# Mutating a minibinder against a TerB family protein

The surface covered by the binder was largely helical, with aromatic and small polar side chains lying among charged ones. It belonged to a TerB family tellurite resistance protein from a Bacteroidota bacterium, and the sequence used may be a single domain of that protein.

Target sequence: MLYQLEKLNETEKELVLNAPAYITLLIAGADDDITESEIRRSLQLVHTKTYSESIDIQDIYEKIDRDFEDRLTDLIDSLPKTLQEREATILGELSKLNTILPKMDTKISSKYYQSLLSFATFIAQAAGGIVGFDKVSHREEKFVKLPMIKDPKLA

Starting binder, 88 residues: SDEERARRKEAFRFLIELLAEFPEGGEIVAEVEDVDEDDIEDLERAERAAERILRRFRRNPDGSLATESIIDLLESLIGVVRILIASL

Predicted complex (target, then binder):
């Protein structure tokens, strides 16, 4: 079991494990439905995080990586189909991290939060690739810094 | 383990691919693309190059998504390289 998450109930643990999939859909699905190339990019990013992150959160990413495609597919199927409703749902779910991250060791939660920020950045870069790095859409720019999640070091 | 090391080599190569997507990533890509991941001198050279280039980007912040992305990729690259060194 993941000692990093031991103080969380099962619903809270699932949100921690689902957050990268939520971020993928929030940013890559901002204008249009998520493409297969964006899905493949997100899988590669999760895999890379599993093997490049510090040992403090590596176990979390191993679990995320194992199930990521299924989690992403399930969310695509279950989330609202309209852009506005889907965004509201994702923002609401991700904002729950504000009560979850403080329950974790701050060293762990800080590294996890930073990993989500970097993940969001690379998803945004993939989604806007044909327009270059300085030309991310206003919607992607709005969300890439994850304004719905408070930095656990500041909490 | 040999399997875990292989996965870390995959991450190292993917980070190089991501850096290559940025025009500003050309310098680090040129420094590290020929690294033998089982050669400690190559890995230490890659670490030093990545650290040098990372310092340069940090000294010249422009707030752009590209600069933030390159900084993050360089930090990840250094992390993977250090693990590869430590596990030789």
């Amino acid at each position: 079991m993941l000692y990093q998450l031991e103080k969380l109930n099962e619903t809270e643990k699932e949100l921690v494990l689902n957050a990268p999939a939520y971020i993928t859909l929030l940013i890559a699905g901002a204008d249009d439905d998520i493409t297969e190339s964006e899905i493949r990019r997100s899988l590669q990013l999760v895999h890379t995080k599993t093997y490049s992150e510090s040992i403090d959160i590596q176990d979390i990413y191993e679990k995320i990586d194992r199930d990521f495609e299924d989690r992403l597919t399930d969310l695509i199927d279950s989330l609202p189909k309209t852009l506005q409703e889907r965004e509201a749902t994702i923002l609401g779910e991700l904002s729950k991290l504000n009560t979850i991250l403080p329950k974790m060791d701050t060293k762990i939660s800080s590294k996890y939060y930073q990993s989500l920020l970097s993940f969001a950045t690379f998803i945004a870069q993939a989604a806007g690739g044909i327009v270059g790095f300085d030309k991310v859409s206003h919607r992607e720019e709005k969300f890439v810094k994850l304004p719905m999640i408070k930095d656990p070091k500041l909490a | 383990s040999d399997e875990e090391r292989a996965r870390r080599k995959e991450a190292f190569r993917f980070l190089i691919e991501l850096l290559a997507e940025f025009p500003e990533g050309g310098e680090i890509v040129a420094e590290v693309e020929d690294v033998d991941e089982d050669d400690i001198e190559d890995l230490e050279r890659a670490e030093r190059a990545a650290e040098r280039i990372l310092r340069r980007f940090r000294r010249n912040p422009d707030g752009s998504l590209a600069t933030e992305s390159i900084i993050d990729l360089l930090e990840s690259l250094i992390g993977v390289v250090r693990i590869l060194i430590a596990s030789l």

The binder met this surface mainly through its first and fourth helices. None of the binders was made or assayed; all structures and binding effects are predictions. Each candidate was built from the best design so far, called the reference, and compared with it.

## 1. Serine 76 to methionine

With serine 76 changed to methionine, the binder was expected to bind more tightly. On helix 4, the serine had only grazed the target's Ser52. Methionine packed against both Ser52 and Phe122 of the target, suggesting that a long, flexible, nonpolar side chain filled space that serine left open. The binder's Arg7 also gained hydrogen bonds to target His47 and a salt bridge to target Asp65. This candidate became the reference.

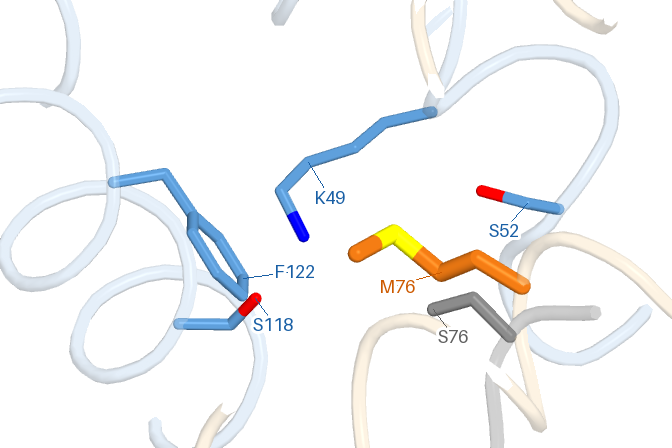
Serine 76 (old side chain, gray) to methionine (new, orange), with target residues Lys49, Ser52, Ser118 and Phe122 in blue. Throughout, dashed lines are the polar contacts of just the one model drawn; the text follows the consensus of the predictions, so the two can differ.

## 2. Arginine 7 to glutamine, leucine 15 to glutamine, aspartate 72 to arginine

Set against the reference, these mutations were predicted to perform far worse. On helix 1, Arg7 had engaged the target's His47 and Asp65, and Leu15 had packed on its Thr48. On helix 4, Asp72 had hydrogen-bonded to target Ser118 and rested against Phe122. The candidate could not be placed reliably on the target. It removed a charge, made a nonpolar contact polar and reversed another charge, so no single mutation could be blamed.

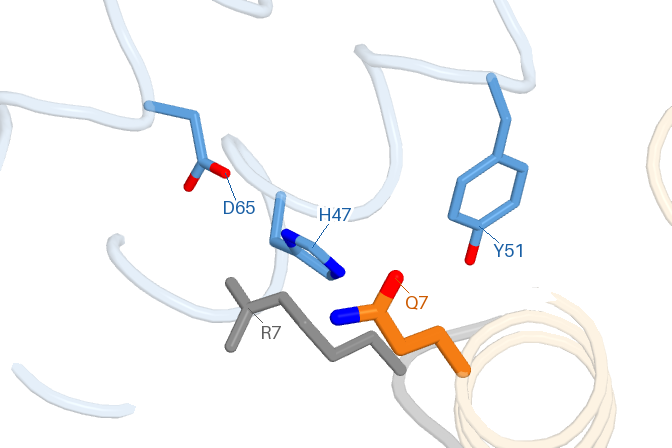
Arginine 7 to glutamine, with target His47, Tyr51 and Asp65.

## 3. Serine 69 to valine

The predicted effect of changing serine 69 to valine was favorable. This helix 4 serine had packed on target Phe122, and valine extended the contact to Ser118 and Thr121. Its branched hydrocarbon side chain probably suited the aromatic ring and the threonine methyl group better than a hydroxyl did. The binder shifted, bringing its Leu18 onto target Phe122, although its Arg7 lost the salt bridge. The valine was carried forward.

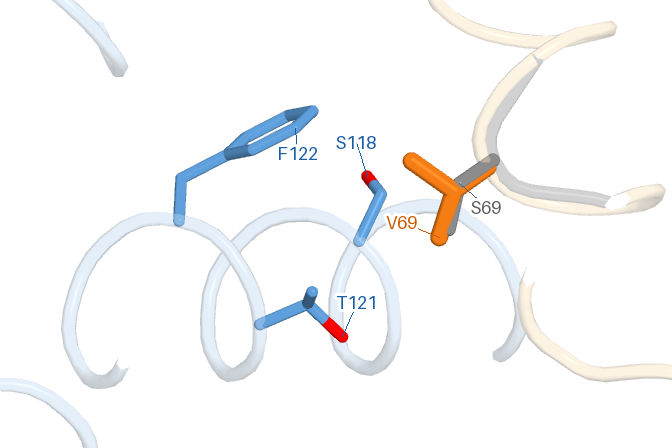
Serine 69 to valine, with the old binder laid onto the new pose beside target Ser118, Thr121 and Phe122.

## 4. Arginine 8 to methionine

With methionine in place of arginine 8, the modelled binder fell far short of the reference. The arginine had packed from helix 1 against target Tyr51, whereas the mutant had no dependable binding pose. Methionine keeps much of arginine's length but lacks its polar tip, which may have mattered here.

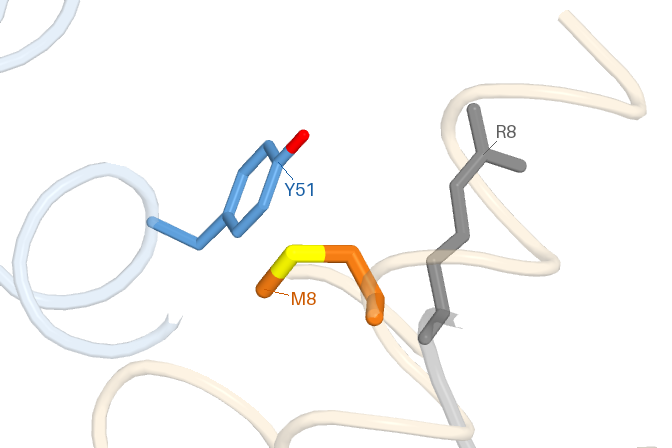
Arginine 8 to methionine, with target Tyr51.

## 5. Leucine 73 to threonine

With leucine 73 changed to threonine, the binder was expected to bind much less tightly. Both residues packed from helix 4 on target Phe122, but the pose shifted and the binder's Phe22 lost contact with that ring. Threonine is shorter, more polar and less suited to a helix, so it probably supported this nonpolar cluster poorly.

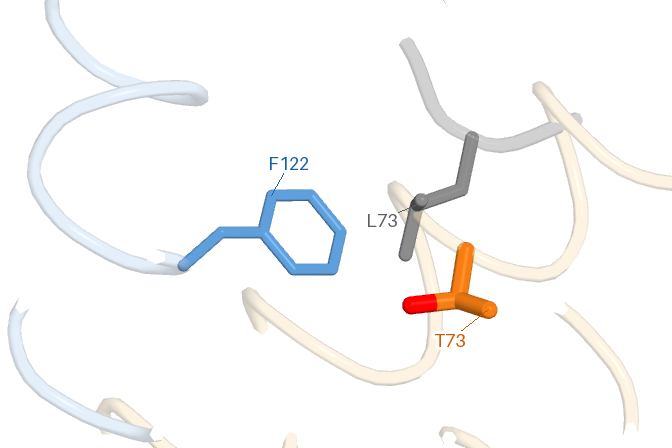
Leucine 73 to threonine, with target Phe122.

## 6. Isoleucine 78 to asparagine

The mutation of isoleucine 78 to asparagine was predicted to underperform the reference by a wide margin. The isoleucine, on helix 4, had only brushed target Glu53, yet the mutant's placement became uncertain. So slight a contact did not explain the loss; the isoleucine may instead have supported the binder's own fold.

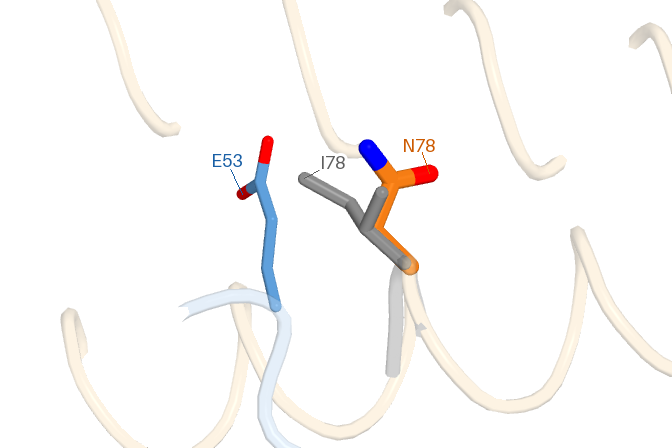
Isoleucine 78 to asparagine, with the candidate laid onto the earlier design's pose beside target Glu53.

## 7. Glutamate 75 to aspartate

The computed effect of changing glutamate 75 to aspartate was strongly detrimental. From helix 4, the glutamate had formed a salt bridge with target Lys111, and had met target Glu53 through packing and a hydrogen bond between backbones. Aspartate made no lasting contact with the target, and the binder shifted. The charge was unchanged, so the shorter reach was a likely cause.

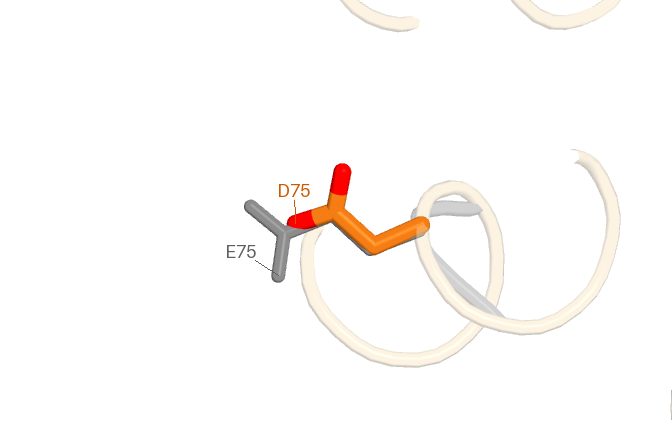
Glutamate 75 to aspartate, with the old binder laid onto the new pose and no target residue close enough to draw.

## 8. Phenylalanine 14 to histidine, leucine 54 to tyrosine, glutamate 75 to proline

With these three mutations in place, the binder appeared far weaker than the reference in the prediction. Phe14, on helix 1, had packed on the target's Gln44, Leu45 and Thr48, while Leu54, on helix 3, had scarcely reached its Glu53. Glu75 had contacted target Glu53 and Lys111. No convincing pose emerged. Proline removes the charge and tends to break helices, making it a plausible culprit, but its effect was not isolated.

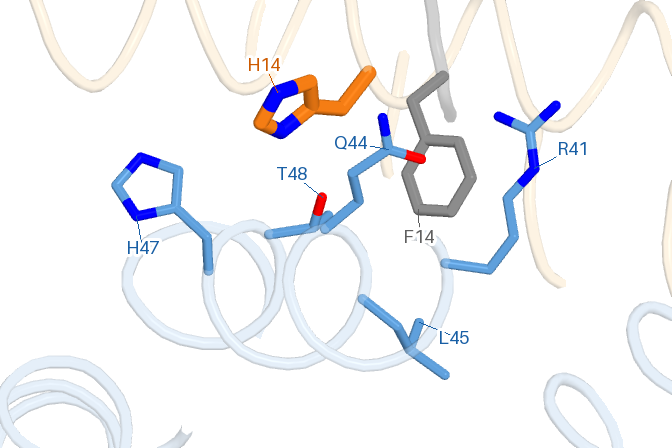
Phenylalanine 14 to histidine, with target Arg41, Gln44, Leu45, His47 and Thr48.

## 9. Leucine 65 to arginine

With leucine 65 changed to arginine, tighter binding was expected. The leucine, on helix 4, had packed on the target's Leu117 and Lys145, whereas arginine only skimmed its Thr121, Phe133, Val144 and Lys145. These light contacts did not account for the gain. Changes elsewhere may have contributed: the binder's Arg7 recovered its salt bridge to target Asp65, and the binder's Arg58 no longer lay near the like charge of target Lys111. This candidate became the reference.

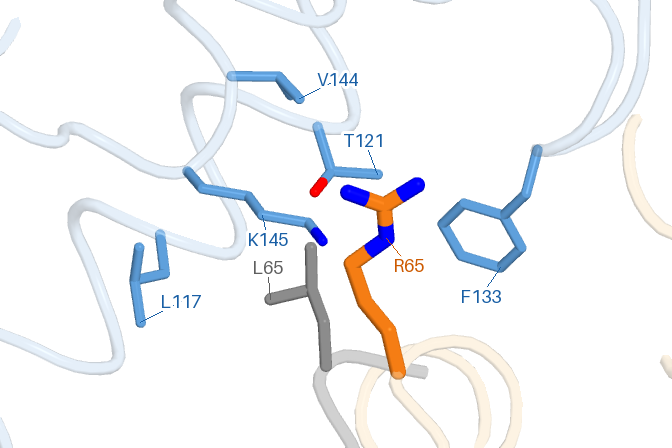
Leucine 65 to arginine, with target Leu117, Thr121, Phe133, Val144 and Lys145.

## 10. Glycine 79 to alanine

Compared with the reference, glycine 79 to alanine was predicted to do far worse. The glycine, on helix 4, had lain lightly against target Tyr51, and the added methyl group packed on target Ser52. However, the binder's Ala11 and Leu18 lost contact with target Tyr51 and Leu45, respectively, and its Asp72 lost a salt bridge to target Lys49. In this setting, the losses apparently outweighed the new packing.

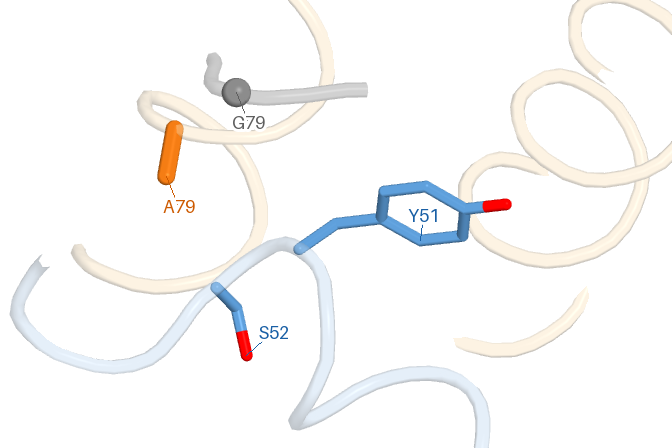
Glycine 79 to alanine, with target Tyr51 and Ser52.

## 11. Phenylalanine 14 to tyrosine, glutamate 21 to aspartate, glycine 79 to alanine

The joint effect of these mutations on predicted binding was favorable. Phe14 had packed on the target's Arg41, Gln44, Leu45 and Thr48; tyrosine lay against Gln44 and His47, polar neighbors compatible with its hydroxyl. Farther along helix 1, Glu21 had paired with target Arg41 and made a backbone hydrogen bond to Gly132; aspartate formed salt bridges with target Arg40 and Arg41. Ala79 again packed on target Ser52.

The pose shifted, and the binder's Arg7 gained packing and a hydrogen bond with target Tyr51. Since alanine alone had fared badly, the helix 1 mutations presumably accommodated or outweighed it, though their separate contributions were unknown. All three were carried forward.

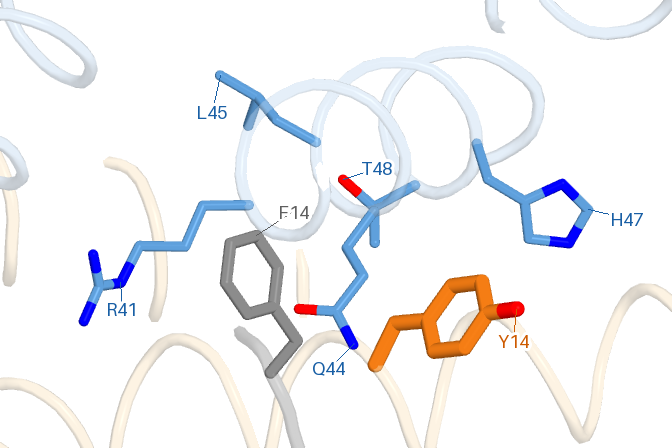
Phenylalanine 14 to tyrosine, with target Arg41, Gln44, Leu45, His47 and Thr48.

## 12. Arginine 8 to glutamine

With glutamine in place of arginine 8, the modelled binder roughly matched the reference. Glutamine preserved the packing on target Tyr51. Together with the methionine result, obtained in an earlier background, this suggested that polarity mattered more here than positive charge. The reference kept its arginine.

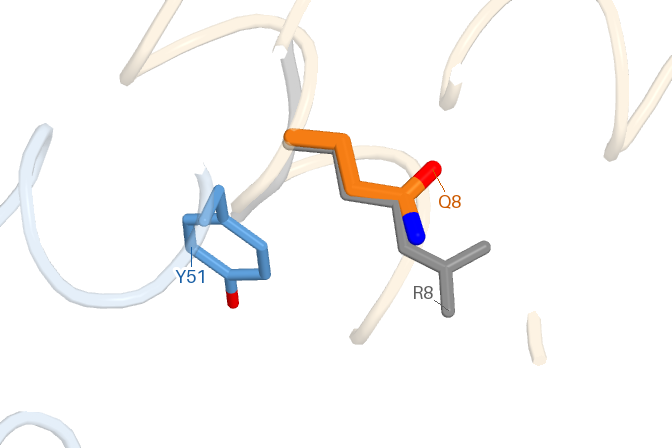
Arginine 8 to glutamine, with target Tyr51.

## 13. Arginine 58 to glutamate

With arginine 58 changed to glutamate, the binder was expected to bind about as tightly. Neither residue made a persistent target contact from helix 3, which probably explained why charge reversal was tolerated. The mutation was not kept.

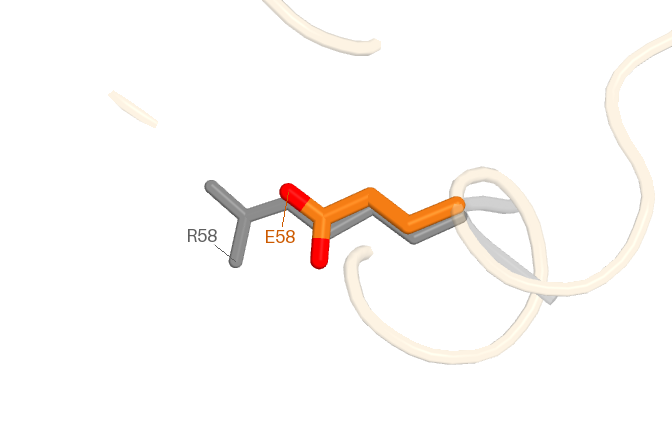
Arginine 58 to glutamate, with no target residue near enough to draw.

## 14. Valine 80 to histidine

Against the reference, valine 80 to histidine was predicted to perform much worse. Valine had packed from helix 4 on target Tyr51. Histidine retained that contact, packed on target Thr48 and hydrogen-bonded to its backbone. Meanwhile, the binder's Leu15 lost Thr48, and its Arg7 lost packing on target His47 and the salt bridge to Asp65. The bulkier ring may have crowded helix 1 away from these partners.

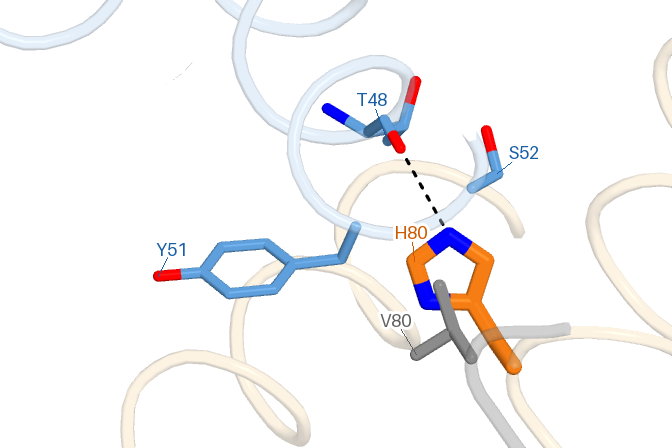
Valine 80 to histidine, with target Thr48, Tyr51 and Ser52.

## 15. Phenylalanine 22 to leucine

The predicted effect of changing phenylalanine 22 to leucine was about neutral. From the loop after helix 1, phenylalanine had packed on the target's Phe122, Gln125 and Ala126; leucine retained only Gln125. A new hydrogen bond from the backbone of binder Ala66 to target Gln125 may have compensated. The reference remained unchanged.

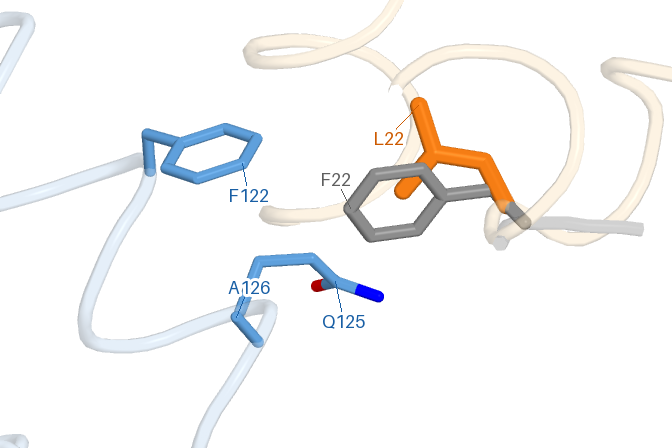
Phenylalanine 22 to leucine, with target Phe122, Gln125 and Ala126.

## The resulting design

Candidate 11 was the best overall, with a confidently modelled interface and far better predicted binding than the starting design. It carried the mutations to Tyr14, Asp21, Arg65, Val69, Met76 and Ala79.

Final sequence: SDEERARRKEAFRYLIELLADFPEGGEIVAEVEDVDEDDIEDLERAERAAERILRRFRRNPDGSRATEVIIDLLEMLIAVVRILIASL

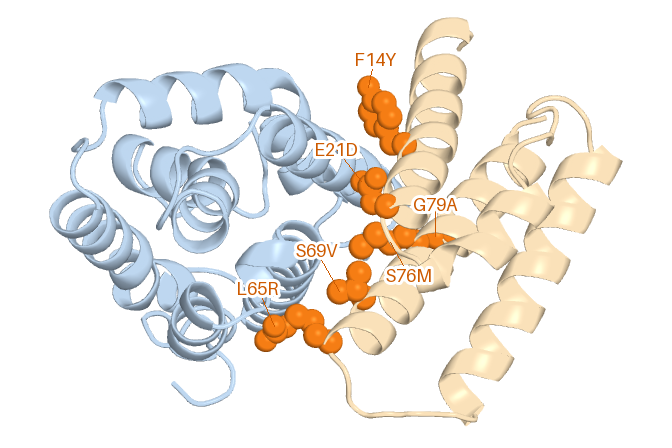
The whole final complex, with the target pale blue, the binder pale orange and side chains that differ from the start as orange spheres.

## What the predictions favored

Around the target's Phe122, the predictions favored nonpolar side chains: binder Leu18, Val69 and Leu73, with phenylalanine or leucine at 22. Binder Met76 covered the neighboring target residues Leu45, Lys49 and Ser52, while binder Arg65 finally lay along target Thr121, Ala124, Gln125 and Val144.

Around the target's His47, Thr48 and Tyr51, they favored a mixed surface: binder Arg7 reaching to target Asp65, a long polar residue at 8, Leu15, and a compact valine at 80. Binder Asp21 complemented the target's Arg40 and Arg41, but it was favored only as a set with Tyr14 and Ala79.

The predictions argued against methionine at binder position 8, small polar residues at 73 or 78, a shortened acid at 75, histidine at 80, and alanine at 79 on its own. A new contact was a poor bargain when it came at the cost of those holding helix 1 against the target.